Side-chain replacements in a minibinder against NifS

The target is the nitrogen fixation protein NifS from Enterobacterales.

Target sequence: MENKAIYFIHSPSPLLGRSPLQRGFFPYALTDKYIKALQGELDKRDFGWKVFADDTESNVEVLIARTPALLVCAPGLRFLFSHRGFDADKIVWLNVIEYTSANPKPVIKRLLELNAAFRS

Starting binder sequence: SEELIMKLFMVMDQIVEIAENNGYKTKVEIFNGRRYLNIYKDGKIVLAVDDTFVYKILDGASDEEIQYYLNYVKRMKEKLKKIVN

A model of the two together, with the target as the first chain:
Amino acid sequence: MENKAIYFIHSPSPLLGRSPLQRGFFPYALTDKYIKALQGELDKRDFGWKVFADDTESNVEVLIARTPALLVCAPGLRFLFSHRGFDADKIVWLNVIEYTSANPKPVIKRLLELNAAFRS
Amino acid sequence: SEELIMKLFMVMDQIVEIAENNGYKTKVEIFNGRRYLNIYKDGKIVLAVDDTFVYKILDGASDEEIQYYLNYVKRMKEKLKKIVN
């Protein structure tokens, strides 16, 4: 059975426990709002995916083991999230506008694309 | 500041978006100890954006340093616009 979990990645990959920005570049409230907006849109469409905040400290090996349907990344993480070994087609890199406006469309589009390709 | 970091990543995202919307490929590569966002057309690099500074931002760059990087990436965005036109 395919895992229906989506994880939102807020923080850069770990670097030896440095810097306050290791917790993320942006206020967590923006991530919380994005997760709620995305979950609301999934529920409105009667889609079965569940959106979780990442609890792995951006550890891609742990995330791989969970076999999530998708990773959704806060702005800037395209440059600072190590995702070696994870299917790049299952990563959505939010730009600043999509993130700050809590726009779920990029994620919905990717889920539909992946789901259509998988069914055939 | 968060505001300056947000502006900086907005410009970096725009560079990627402009390149990909015009059929160019983008790739982050390490060369000679530095990190680049490389823009490719037909297998050749047409623009290289040195983005090694993202590590300094993670380490807590001052607003003056972030503004310097922002000015740099804004110039690189303008270069890309000329290349794709």

Every structure and binding verdict here is a computed prediction, not a measurement.

Should I expect F9D/D13A to boost binding over the starting design? No, expect a decline. Binder F9 lies against target F25, G76 and F79, while binder D13 meets target N95 and hydrogen-bonds to the V96 backbone. The candidate cannot be placed reliably, plausibly because it puts charge into a greasy patch and removes a hydrogen-bond acceptor. The start remains the parent sequence, the best design so far.

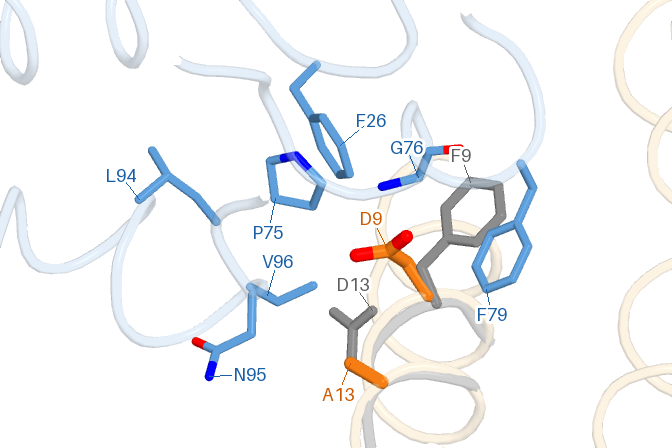
F9D/D13A overlaid on the parent pose near target F79, N95 and V96, with old side chains gray, new ones orange and target residues blue. The close-ups each come from a single predicted structure, whose polar contacts are dashed; some don't hold up in repeat predictions, and the text doesn't count them.

Evaluate D51I/Y55I: better binder, worse binder, or equivalent? A far better binder is predicted. In a binder loop, D51 only grazes target F79, whereas I51 rests against it. In helix 2, I55 gives up most of the tyrosine's contact with target L80, but binder R35 gains L80 and binder I57 gains target F25. A nonpolar neighbor may suit F79 better than an acid, though neither replacement is tested alone. Both carry forward.

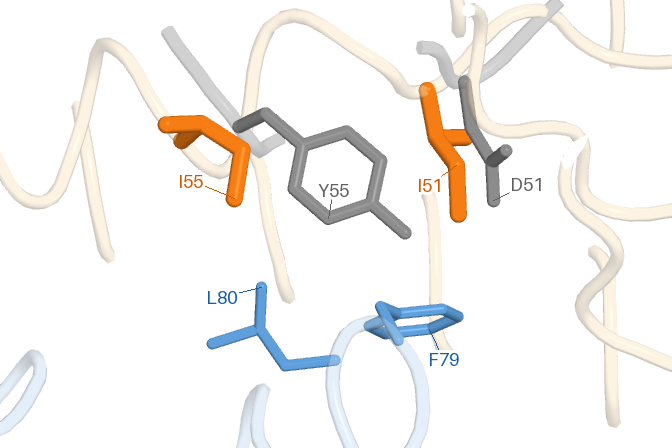
D51I/Y55I beside target F79 and L80.

Does I51V/V54L strengthen the binder's hold on the target? Yes, modeled binding strengthens. Binder position 51 keeps target F79, and L54 in helix 2 reaches target F25 and F79, where valine met L80. Binder F9 also gains target F26, and binder V16 gains target R78. The longer leucine may bridge the two aromatic rings. Both replacements enter the parent sequence.

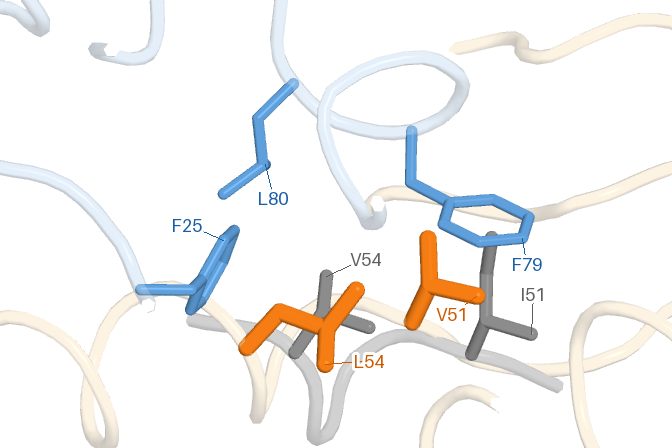
I51V/V54L with target F25, F79 and L80.

Does D13G/R35D leave binding better or worse than in the parent sequence? Far worse, by prediction. Binder D13 and R35, on helix 1 and strand 2, hydrogen-bond to the target backbone at V96 and F79 respectively. No dependable bound arrangement emerges, probably because glycine has no side chain to accept one bond and aspartate cannot donate the other.

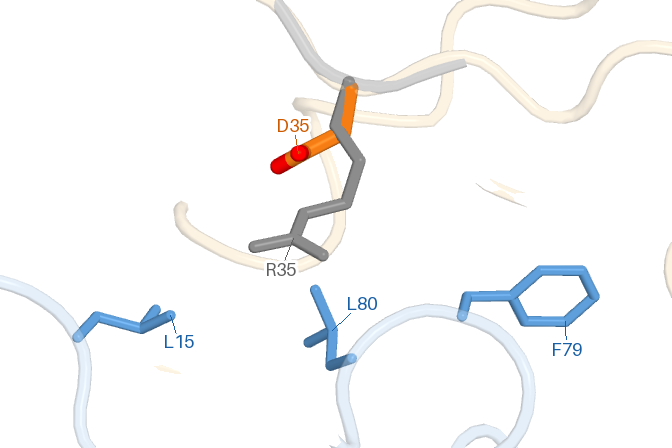
R35D overlaid on the parent pose near target L15, F79 and L80.

Should I expect I5M/I55A to boost binding? No, a decline is likely. Binder position 5, in helix 1, shifts from target F26 to F25. Binder position 55 trades contact with target L15 for a hydrogen bond from its own backbone to target R18. That bond may not repay the lost nonpolar surface, and the parent sequence stays.

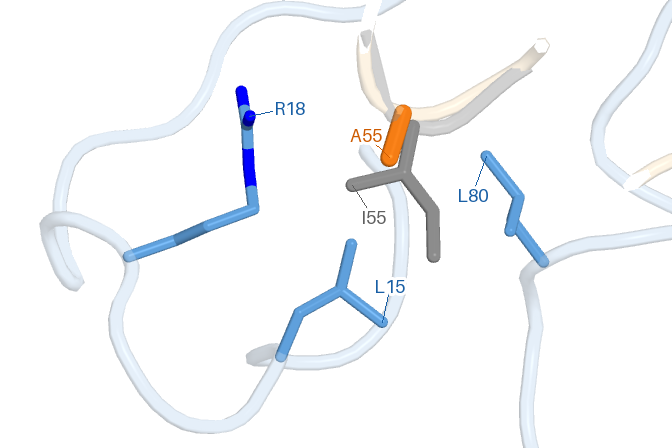
I55A with target L15, R18 and L80.

Is M10E/I55S a better binder, a worse binder, or equivalent? A worse binder, as modeled. Binder E10 still touches target V96, but binder S55 loses target L15. The hydrogen bonds from binder D13 and R35 also disappear, along with D13's contact with target N95. Polar groups at these nonpolar contacts may unsettle the wider interface.

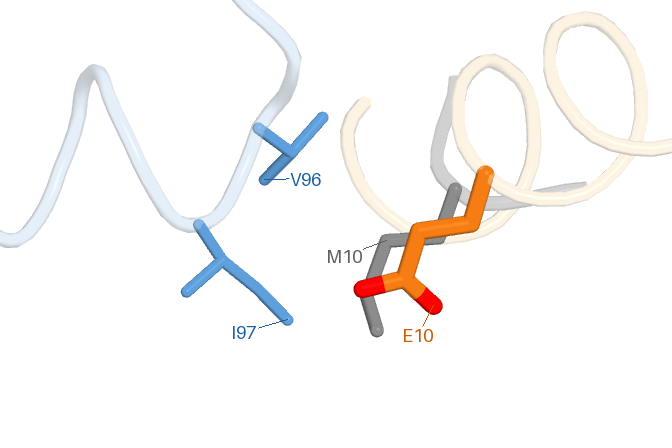
M10E beside target V96 and I97.

Does F9L/D13E strengthen the hold on the target? Yes, stronger binding is predicted. In helix 1, binder L9 keeps target F25, F26 and G76 while exchanging F79 for P75. Binder E13 preserves the contact with target N95 and the bond to V96. Binder I5 moves from target F26 to F25, and binder L58 gains target L80. A smaller hydrophobe and a longer acid may together seat the helix better. Both carry forward.

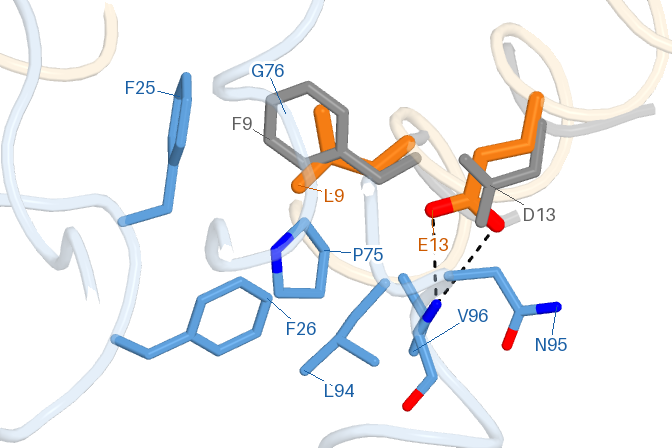
F9L/D13E with target F25, F26, P75, G76, N95 and V96.

Is binding better or worse with M10Q/E20V? It is computed to be far worse, with no trustworthy placement on the target. In the parent's helix 1, M10 covers target V96 and I97, while E20 only brushes target R78. A polar amide probably suits that greasy pair poorly, echoing the M10E candidate, though E20V could contribute.

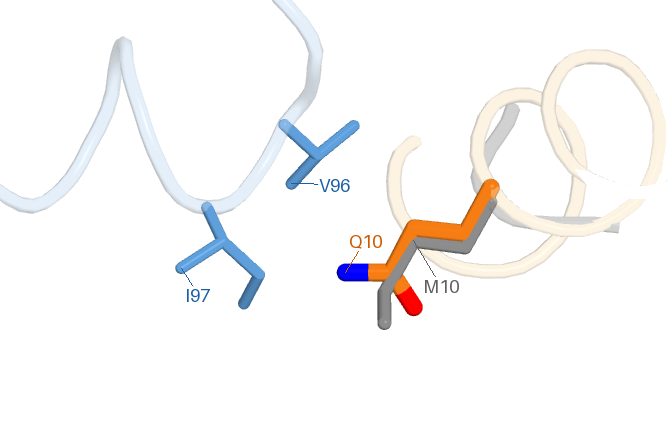
M10Q overlaid on the parent pose beside target V96 and I97.

Should I expect V16A/R35F to boost binding? No, expect a steep decline. Binder V16, in helix 1, contacts target R78 and F79, whereas alanine hardly reaches R78. Binder F35 meets target L15, giving up arginine's contact with target L80 and its bond to the F79 backbone. Both changes remove support around F79, which likely explains the drop.

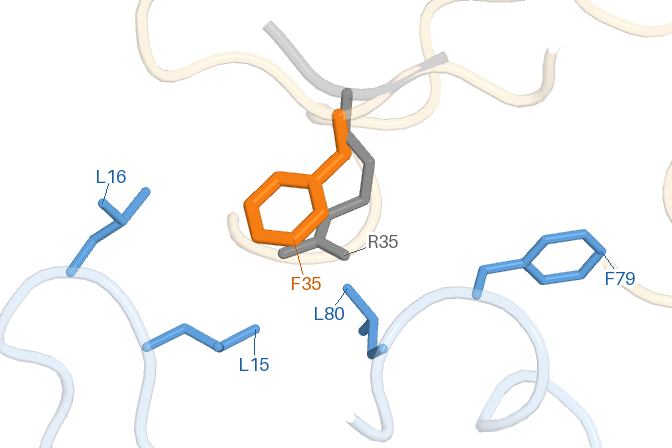
R35F among target L15, L16, F79 and L80.

Evaluate E13D/L58P: better, worse, or equivalent? Equivalent in predicted binding, so the parent sequence stays. Either acid at binder position 13 bonds to the target V96 backbone. In helix 2, binder P58 keeps target G24 and F25, loses P12 and L80, and adds R23. The exchanges may roughly balance.

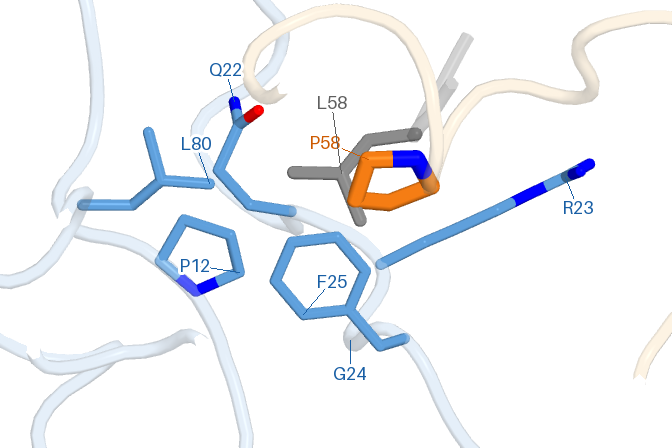
L58P near target P12, R23, G24, F25 and L80.

Does L54Y/D59Y strengthen the binder's hold? No, modeled binding gets much weaker. Binder Y54 retains target F25, F79 and L80, and binder Y59 reaches target L15 and R18, where aspartate had no stable partner. Contacts also appear elsewhere, although binder L9 loses target G76. The contacts alone do not explain the drop; tyrosine may be too bulky or polar for position 54.

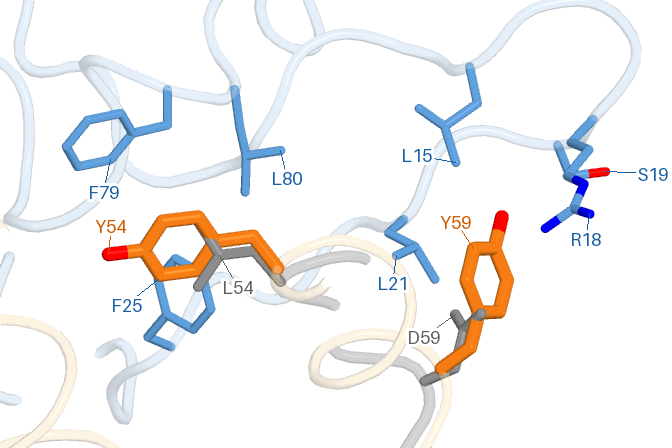
L54Y/D59Y with target L15, R18, F25, F79 and L80.

Does E2D/M6R leave binding better or worse? Neither; predicted binding looks about equal. Early in helix 1, binder D2 loses the glutamate's contact with target P27, and binder R6 keeps target V96 but loses F26. These contacts seem to contribute little. The parent sequence is unchanged.

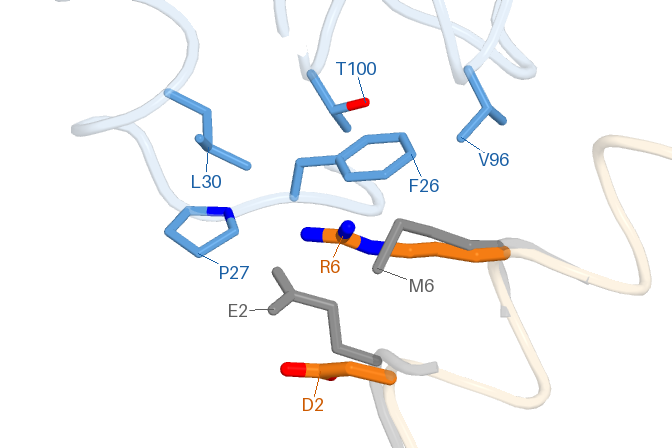
E2D/M6R near target F26, P27 and V96.

Should I expect E2L/M12L to boost binding? No, expect essentially no change. Binder position 2 moves from target P27 to F26, and binder L12 meets target F79 just as methionine does. The backbone of binder L58 gains a hydrogen bond to target R23. Position 2 again appears tolerant and the swap at 12 is conservative, but neither is kept.

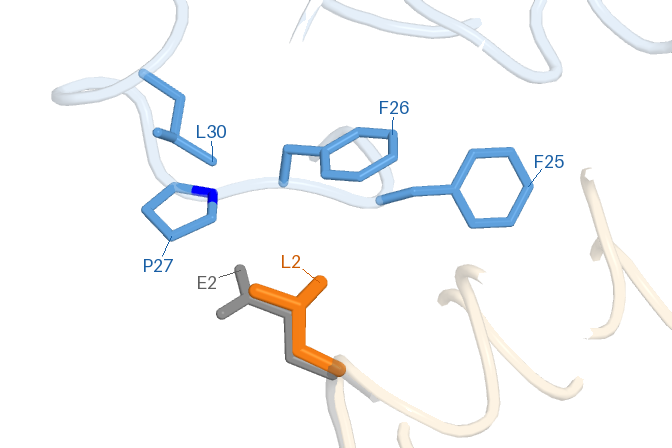
E2L beside target F25, F26, P27 and L30.

Is E13D/L54E a better binder, a worse binder, or equivalent? A far worse binder is predicted. Binder D13 keeps its hydrogen bond, and binder E54 touches target G76 as well as leucine's partners F25, F79 and L80. Binder V51 gains target F79, and binder I55 takes over from L58 against target L80. Since E13D is tolerated alongside L58P, the likelier cause is a charge buried among hydrophobic residues.

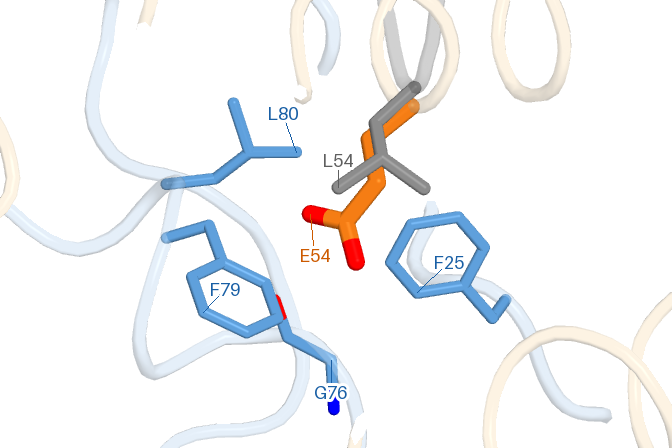
L54E among target F25, G76, F79 and L80.

Does E13K/L58F strengthen the hold on the target? No, computed binding gets much weaker, and the bound position is uncertain. Lysine cannot accept the hydrogen bond that binder E13 takes from target V96. Phenylalanine may also crowd the space binder L58 fills among target P12, G24, F25 and L80. Either could be responsible.

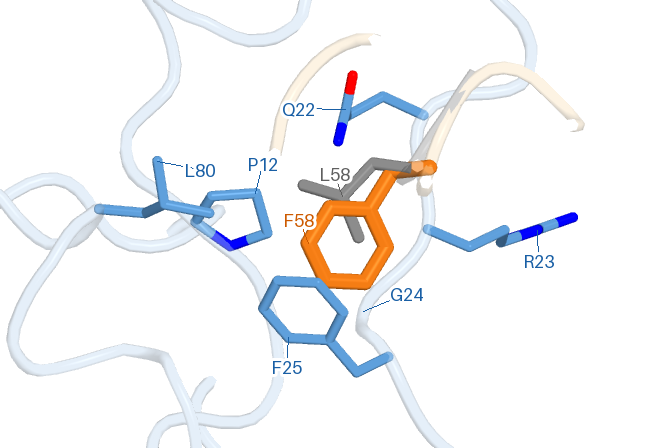
L58F overlaid on the parent pose near target P12, G24, F25 and L80.

Is binding better or worse with L54Q/D59T? Far worse, the prediction says. Binder Q54 keeps leucine's neighbors, and binder T59 just skims target L21. However, binder R35 loses its bond to target F79, and binder L58 loses target L80. Taken with the tyrosine and glutamate candidates, this suggests that even uncharged polar groups suit position 54 poorly.

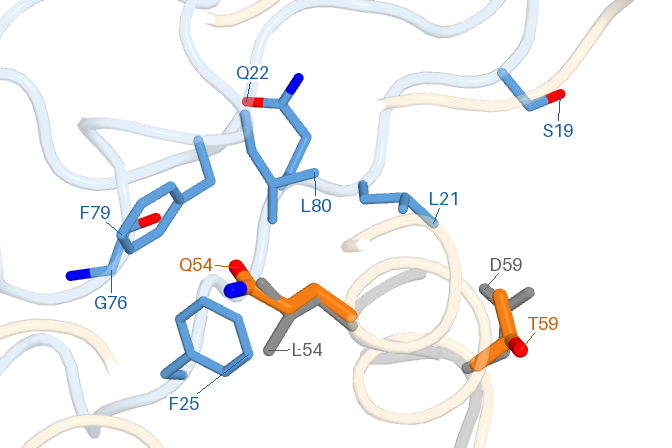
L54Q/D59T with target L21, F25, F79 and L80.

Should I expect I57V/L58I to boost binding? No, expect about the same. Binder position 57 still rests on target F25. Binder I58 keeps target P12, G24 and F25 and trades L80 for R23, to which its backbone hydrogen-bonds. These similar aliphatic side chains seem to cover the surface comparably, and the parent sequence stays.

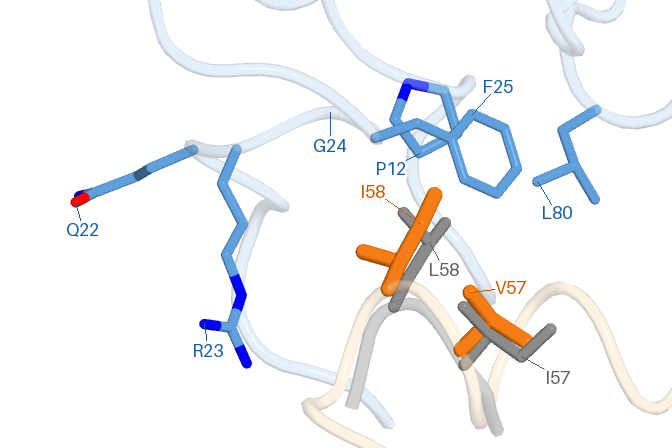
I57V/L58I near target P12, R23, G24, F25 and L80.

Evaluate E13Y/R35W: better, worse, or equivalent? A far worse binder is expected, and no convincing complex forms in the model. Large aromatic rings displace the binder's two charged links to the target backbone at V96 and F79. As with D13G/R35D, losing those bonds is a plausible cause, perhaps compounded here by crowding.

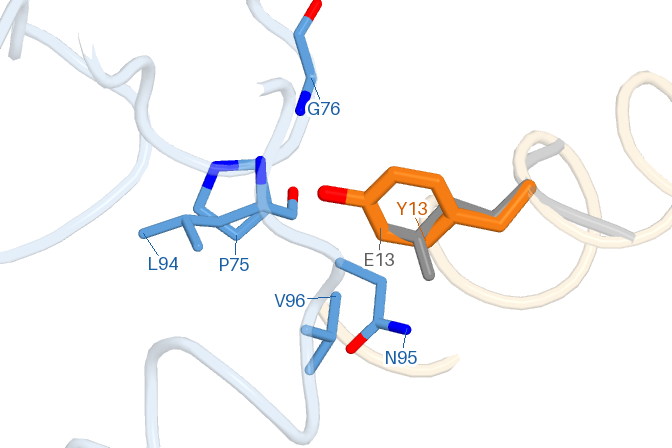
E13Y overlaid on the parent pose near target P75, N95 and V96.

The best design overall is the F9L/D13E candidate. It differs from the start by F9L/D13E/D51V/V54L/Y55I and is predicted to bind far better, with a confidently modeled interface.

Final binder sequence: SEELIMKLLMVMEQIVEIAENNGYKTKVEIFNGRRYLNIYKDGKIVLAVDVTFLIKILDGASDEEIQYYLNYVKRMKEKLKKIVN

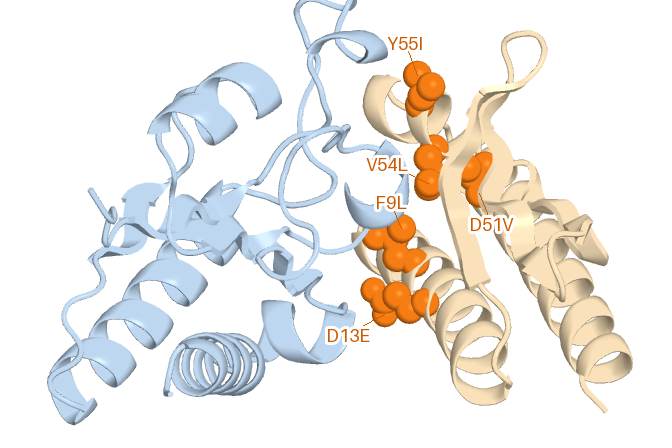
The final complex, with the target pale blue, the binder pale orange and side chains that differ from the start as orange spheres.

Against NifS, the predictions favor moderately sized hydrophobic side chains over target F25, F26, F79 and L80. Binder L9 and L54 sit at the center, with M12, V16, V28 and L37 around target F79, I57 and L58 against target F25, and M10 covering target V96 and I97. Aliphatic residues at binder positions 51 and 55 are favored as a pair. So are two links to the target backbone: an acid at binder position 13 for V96, and arginine at 35 for F79.

Because the replacements come in pairs, individual preferences remain inferences. Binder positions 2 and 6 appear permissive, and 12, 57 and 58 accept some nonaromatic, nonpolar alternatives. The predictions disfavor charge at 9, polar groups at 10 or 54 (including tyrosine at 54), and the loss of either link to the target backbone. Extra contacts appear to offer little when their chemistry does not match the surface.